Biochemist: A histidine on a strand, among helices and loops, marks this site on EIIABC-Fru, a fructose phosphotransferase component.

The target: MKIREVIDENTVNLELEANDRDSVIRELAKMLNHNGLIQDLECFIQSVLEREKICSTYSTSELAVPHGISPSVRKAGLCFGRLTSAIDWDGDQETPVRYVFLIAIPQAEDEAVINRHLEMISSIAVSALQEDNLEKWGKVKDAEEFLATLETADGRG

The starting minibinder: MSIQEQALRLLRRLEAGESVDSVYEYMDPRLRKLYDNLRERMGGRLSSPEQRKRFMKVFLKLFI

Structural biologist: Every structure and outcome here is a prediction, with no measured affinity behind it. Three-letter names refer to the target unless marked as the binder's.

Biochemist: Binder valine 58, in helix 4, rests against Leu129. What about valine 58 to alanine?

Structural biologist: It scores below the start and is dropped. Alanine still reaches Leu129, but probably fills the space less well.

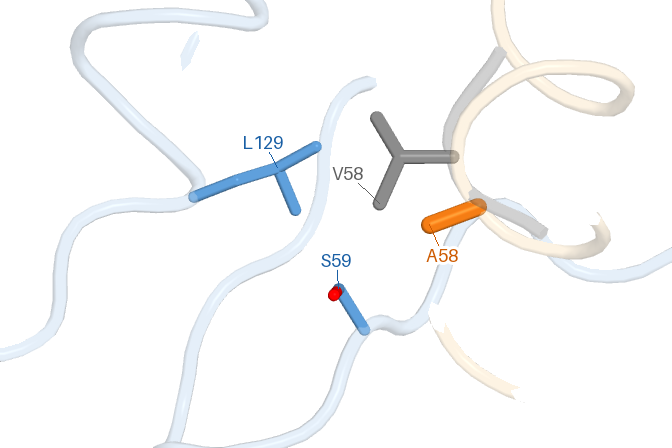
Valine 58 to alanine near Ser59 and Leu129, with the old side chain gray, the new orange and target residues blue. These views use one predicted model apiece and draw its polar contacts as dashes; the discussion ignores those that don't recur across predictions.

Biochemist: Glutamine 4 to proline, with leucine 38 to alanine? The glutamine has no lasting contact; the leucine, in helix 3, meets Ser122 and Ser123.

Structural biologist: The calculation favors the pair, which becomes the working design. Proline stays clear, alanine grazes Ser122 and Val126, and binder Met42 and Arg45 gain contacts with Gln130. Less bulk may let helix 3 settle, though neither mutation is isolated.

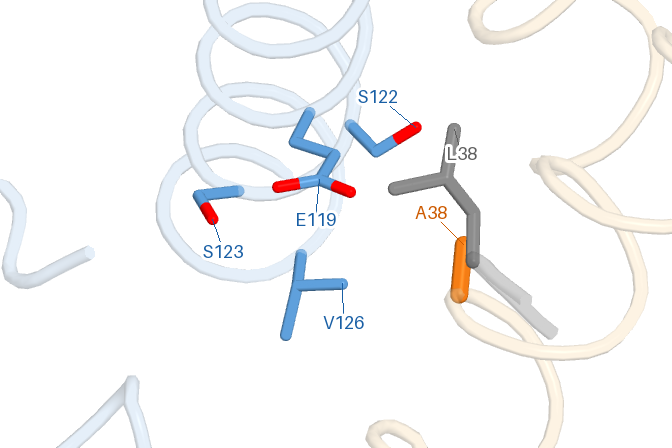
Leucine 38 to alanine near Ser122, Ser123 and Val126.

Biochemist: Leucine 8 to valine, with methionine 42 to phenylalanine? In helix 1, the leucine covers Ile54 and Cys55; the methionine meets Val126, Leu129 and Gln130.

Structural biologist: This design scores far below the working design. Valine only brushes Ile54, while phenylalanine keeps the same partners. Lost reach or a rigid ring could be responsible.

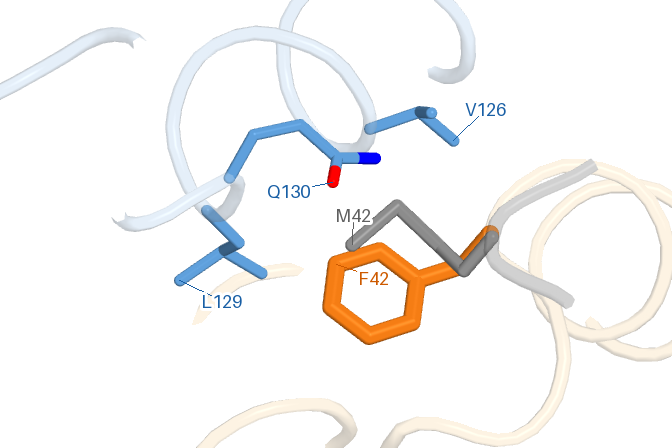
Methionine 42 to phenylalanine near Val126, Leu129 and Gln130.

Biochemist: Arginine 30 to leucine, with lysine 61 to glutamate? The arginine forms a salt bridge with Glu111. The lysine's side chain hydrogen-bonds to the backbone of Ser56 and Tyr58, its own backbone to Arg51 and His67.

Structural biologist: Together they are expected to hurt badly. Leucine trades the bridge for Leu118. Glutamate keeps only the main-chain bonds, presumably because a carboxylate cannot donate to the loop's carbonyls.

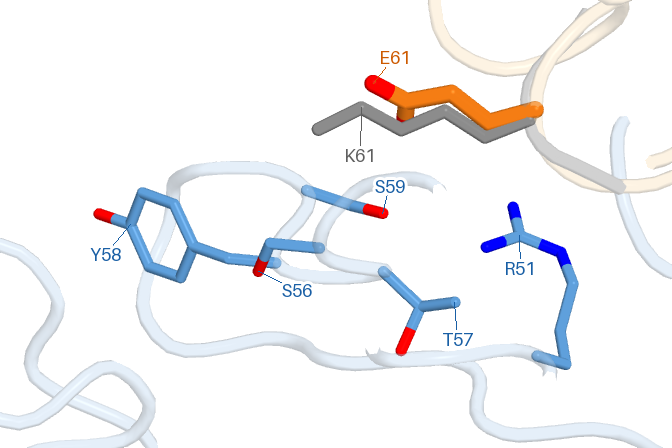
Lysine 61 to glutamate near Arg51, Ser56 and Tyr58.

Biochemist: Leucine 62 to serine? That leucine nestles among Val65, Ile121 and Ala125.

Structural biologist: It is strongly disfavored by the calculation. Serine meets Ile121 and Ser122, the binder shifts, and its Lys61 loses His67. This nonpolar hollow apparently needs a larger, greasy occupant.

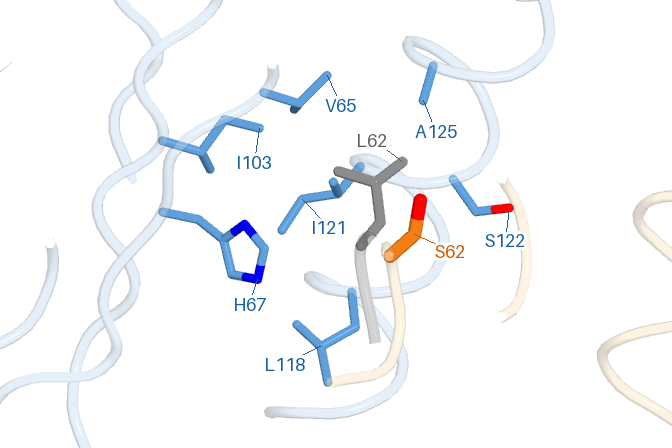
Leucine 62 to serine near Val65, Ile121 and Ala125.

Biochemist: Glutamine 6 to glutamate, with serine 22 to alanine? Neither consistently touches the target.

Structural biologist: The score is about level, so the working design stands. Both replacements also stay off the interface, which likely explains it.

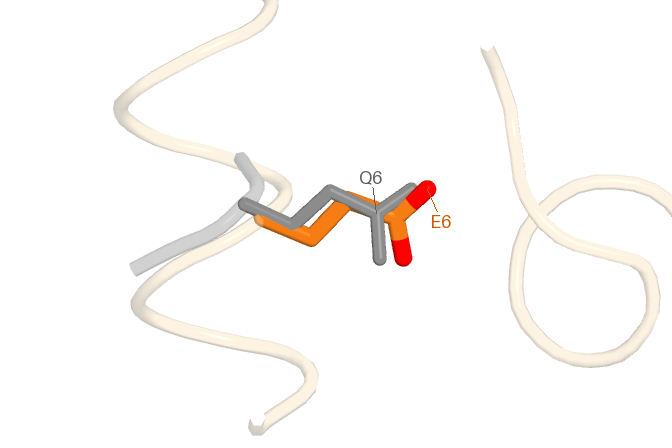
Glutamine 6 to glutamate, with no target residue close enough to draw.

Biochemist: Isoleucine 3 to methionine, with lysine 61 to arginine? The isoleucine skims Leu118; the lysine holds the Ser56 loop.

Structural biologist: That is inferior by the score. Methionine meets Leu118 more fully, but arginine loses Tyr58 and His67. Positive charge alone may not suffice in that loop.

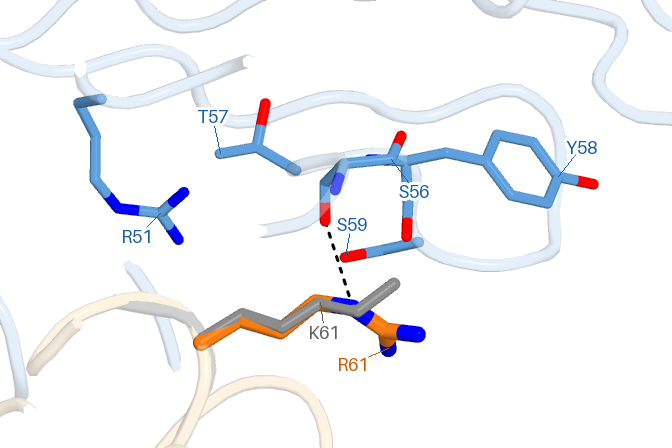
Lysine 61 to arginine near Arg51, Ser56 and Tyr58.

Biochemist: Arginine 45 to glutamate, with phenylalanine 55 to isoleucine? From a loop, the arginine bonds to Gln130 and the Ala153 backbone; the helix 4 ring lies against Ala125 and Leu129.

Structural biologist: The calculation disfavors them. Glutamate finds no stable partner and isoleucine retains only Leu129, so either loss could matter.

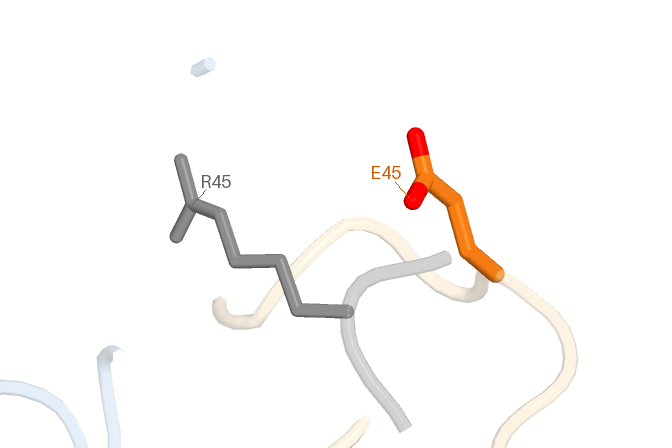
Arginine 45 to glutamate, the old binder overlaid on the new pose, with no target residue close enough to draw.

Biochemist: Leucine 8 to tyrosine, with isoleucine 64 to aspartate? The leucine touches Ile54 and Cys55, the terminal isoleucine Arg51 and Cys55.

Structural biologist: This falls far below the working design. The binder cannot be placed reliably, so new contacts are unknown. Crowding or charge at this patch is only a guess.

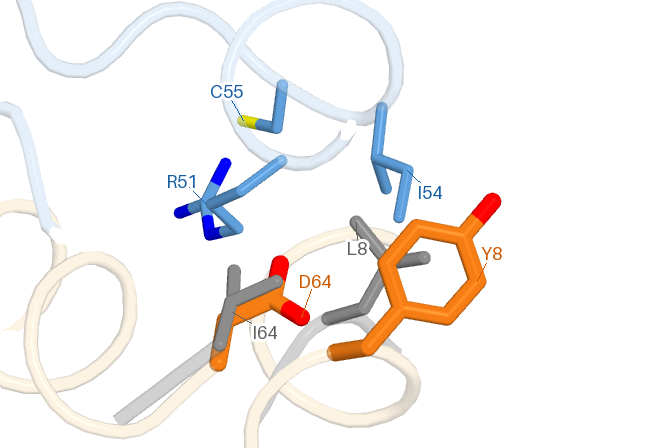
Isoleucine 64 to aspartate and leucine 8 to tyrosine near Arg51, Ile54 and Cys55.

Biochemist: Phenylalanine 55 to tryptophan, where the ring meets Ala125 and Leu129?

Structural biologist: It is expected to help and is carried forward. Tryptophan keeps both partners, and binder Phe59 now reaches Ala125, although a few contacts elsewhere fade. The broader ring plausibly covers this nonpolar surface better.

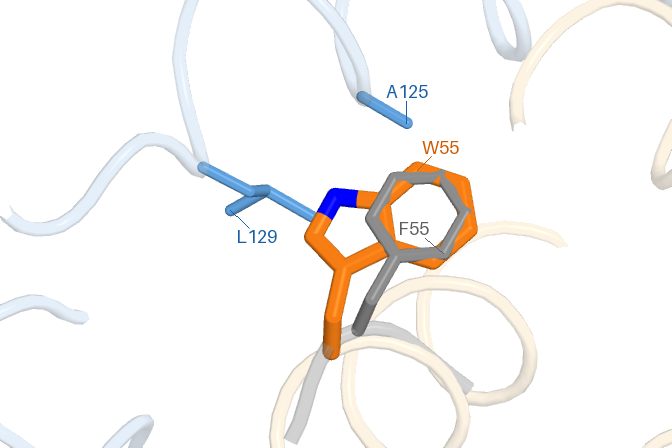
Phenylalanine 55 to tryptophan near Ala125 and Leu129.

Biochemist: Phenylalanine 59 to alanine, at that contact with Ala125?

Structural biologist: By the score, it is greatly inferior. Alanine loses touch, and in helix 3 binder Leu34 loses its bond to Ser122 and binder Arg41 its salt bridge to Asp154. The ring may brace that neighboring helix.

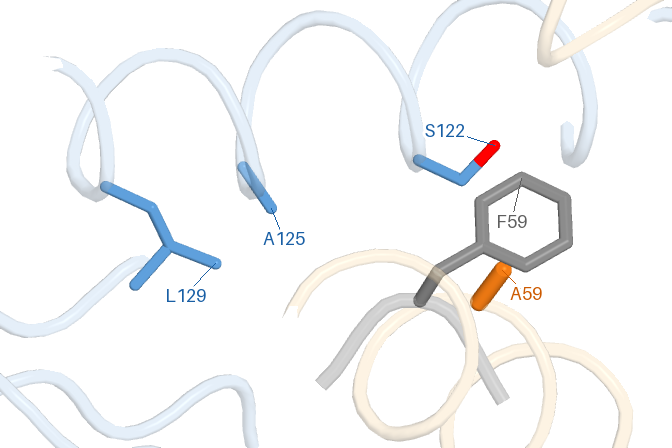
Phenylalanine 59 to alanine near Ser122, Ala125 and Leu129.

Biochemist: Leucine 8 to isoleucine, with arginine 45 to proline? They contact Ile54 and Gln130, respectively.

Structural biologist: The design scores below the working design. Isoleucine keeps Ile54, but proline releases Gln130. Binder Ser47 and Gln51 pick up Glu131 while binder Arg54 loses it, apparently a poor exchange.

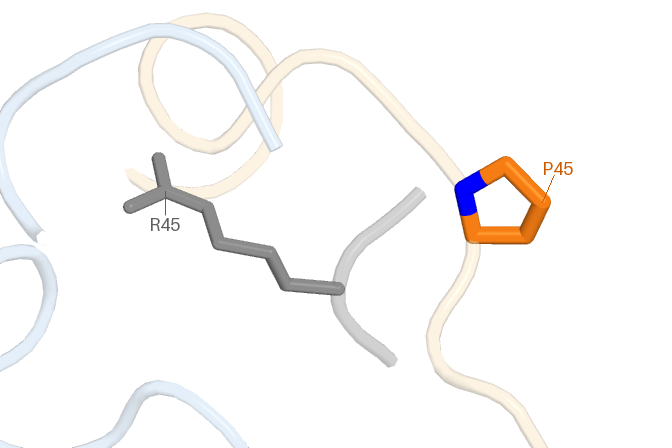
Arginine 45 to proline, the old binder overlaid on the new pose, with no target residue close enough to draw.

Biochemist: Phenylalanine 59 to glutamine, with isoleucine 64 to glutamine? Their partners are Ala125 and Arg51, respectively.

Structural biologist: The calculation heavily disfavors this. The first glutamine bonds to Ser122 and the second keeps Arg51, yet binder Arg41 loses Ser123 and Asp154. A hydrogen bond seems no substitute for the ring's bulk.

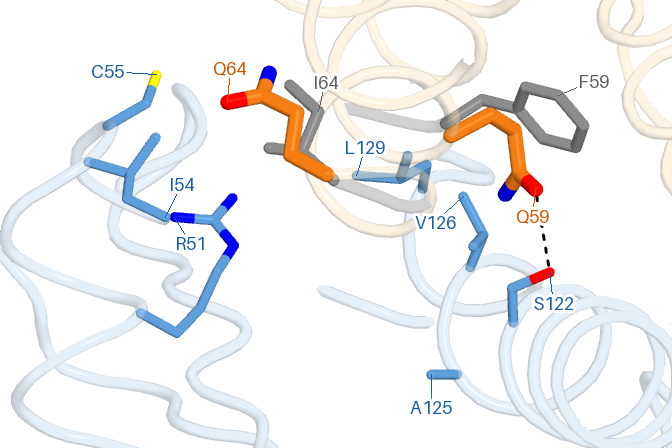
Isoleucine 64 to glutamine and phenylalanine 59 to glutamine near Arg51, Ser122 and Ala125.

Biochemist: Arginine 45 to aspartate, with lysine 61 to arginine? The old side chains bond to Gln130 and the Ser56 loop, respectively.

Structural biologist: They are expected to hurt considerably. Aspartate has no lasting partner, and arginine again misses Tyr58, probably weakening two polar anchors at once.

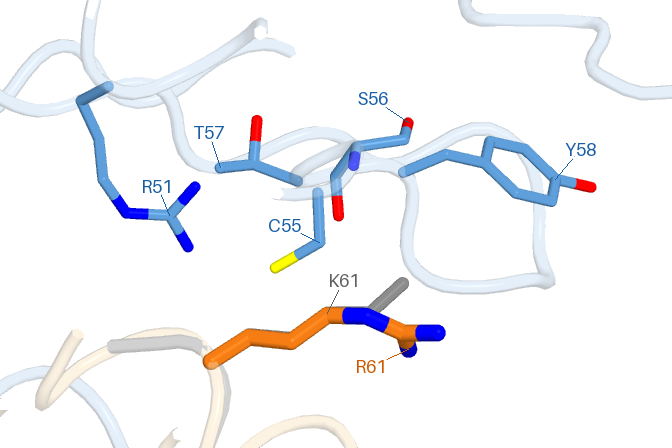
Lysine 61 to arginine near Arg51, Ser56 and Tyr58.

Biochemist: Valine 58 to alanine, with leucine 62 to methionine? The valine now touches Ser59 and Leu129; the leucine, Val65, Ile121 and Ala125.

Structural biologist: The pair is superior by the score and joins the working design. Alanine keeps Leu129, methionine adds Ile124 and Leu129, and binder Trp55 bonds to the Leu129 backbone. This alanine scored lower alone in the starting design, so perhaps here it makes room for the longer methionine.

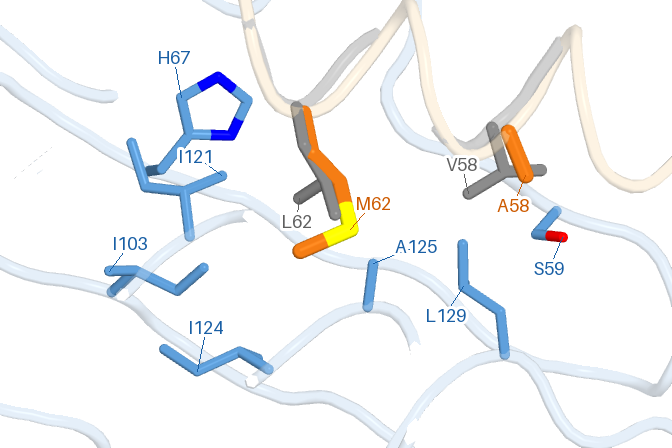
Leucine 62 to methionine and valine 58 to alanine near Ile121, Ile124, Ala125 and Leu129.

Biochemist: Arginine 12 to tyrosine, with arginine 30 to leucine? The first bonds to the Ile54 backbone, the second to Glu111 and Asn115.

Structural biologist: It scores about the same and is not kept. Tyrosine loses contact, and leucine just grazes Asn115 and Leu118. Those bonds seem dispensable, which points to the glutamate at 61 in the earlier pairing.

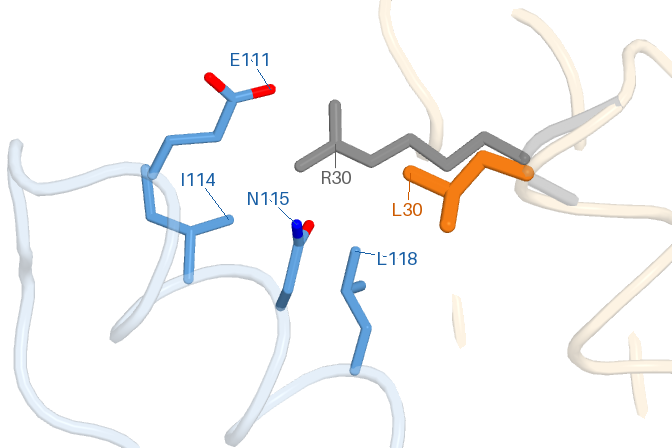
Arginine 30 to leucine near Glu111, Asn115 and Leu118.

Biochemist: Arginine 45 to leucine, with phenylalanine 63 to glutamine? The arginine holds Gln130 and Ala153; the ring covers Leu118, Ile121 and Ser122.

Structural biologist: That is sharply disfavored by the calculation. Leucine engages nothing steadily, and glutamine offers only a bond to Ser122. Uncovering the nonpolar patch likely adds to the loss at 45.

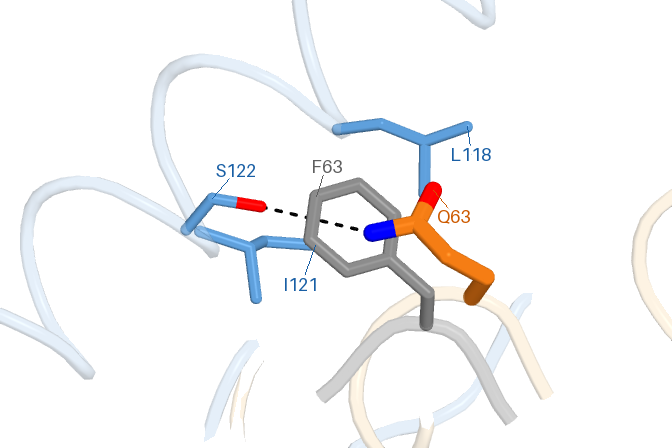
Phenylalanine 63 to glutamine near Leu118, Ile121 and Ser122.

Biochemist: Arginine 30 to methionine, with leucine 34 to proline? The arginine bonds to Glu111 and Asn115; the leucine meets Leu118, Glu119 and Ser122.

Structural biologist: The score hardly moves, and the working design stays. Methionine lightly touches Glu111 and its neighbors; proline keeps Leu118 and the backbone bond to Ser122. The contacts do not explain why a helix tolerates proline here.

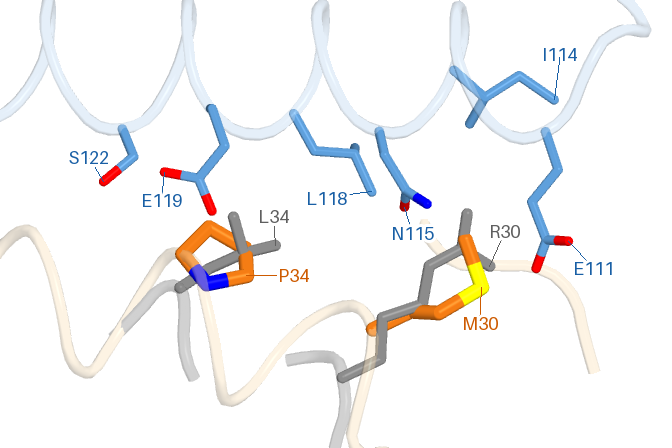
Leucine 34 to proline and arginine 30 to methionine near Glu111, Leu118 and Ser122.

Biochemist: Which design is best overall?

Structural biologist: The one with binder Pro4, Ala38, Trp55, Ala58 and Met62 scores far above the start, with a confidently predicted interface: MSIPEQALRLLRRLEAGESVDSVYEYMDPRLRKLYDNARERMGGRLSSPEQRKRWMKAFLKMFI

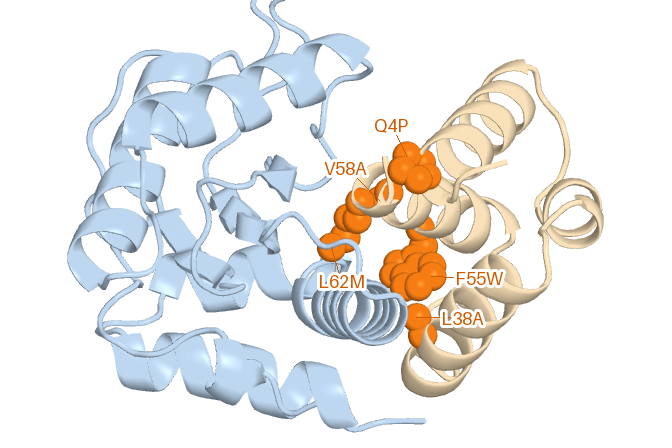
The final complex, target pale blue and binder pale orange, with side chains that differ from the start as orange spheres.

Biochemist: What does this target want from a binder?

Structural biologist: The predictions favor large nonpolar side chains on helix 4, covering the stretch from Leu118 to Leu129: tryptophan at 55, phenylalanine at 59, and methionine at 62 paired with alanine at 58. Mostly from paired mutations, they also favor leucine at 8, alanine at 38, phenylalanine at 63, arginine at 45 for Gln130, and lysine at 61 for the loop carbonyls. The salt bridge from position 30 looks optional. They disfavor small or polar residues at 59 and 62, and glutamate or even arginine at 61.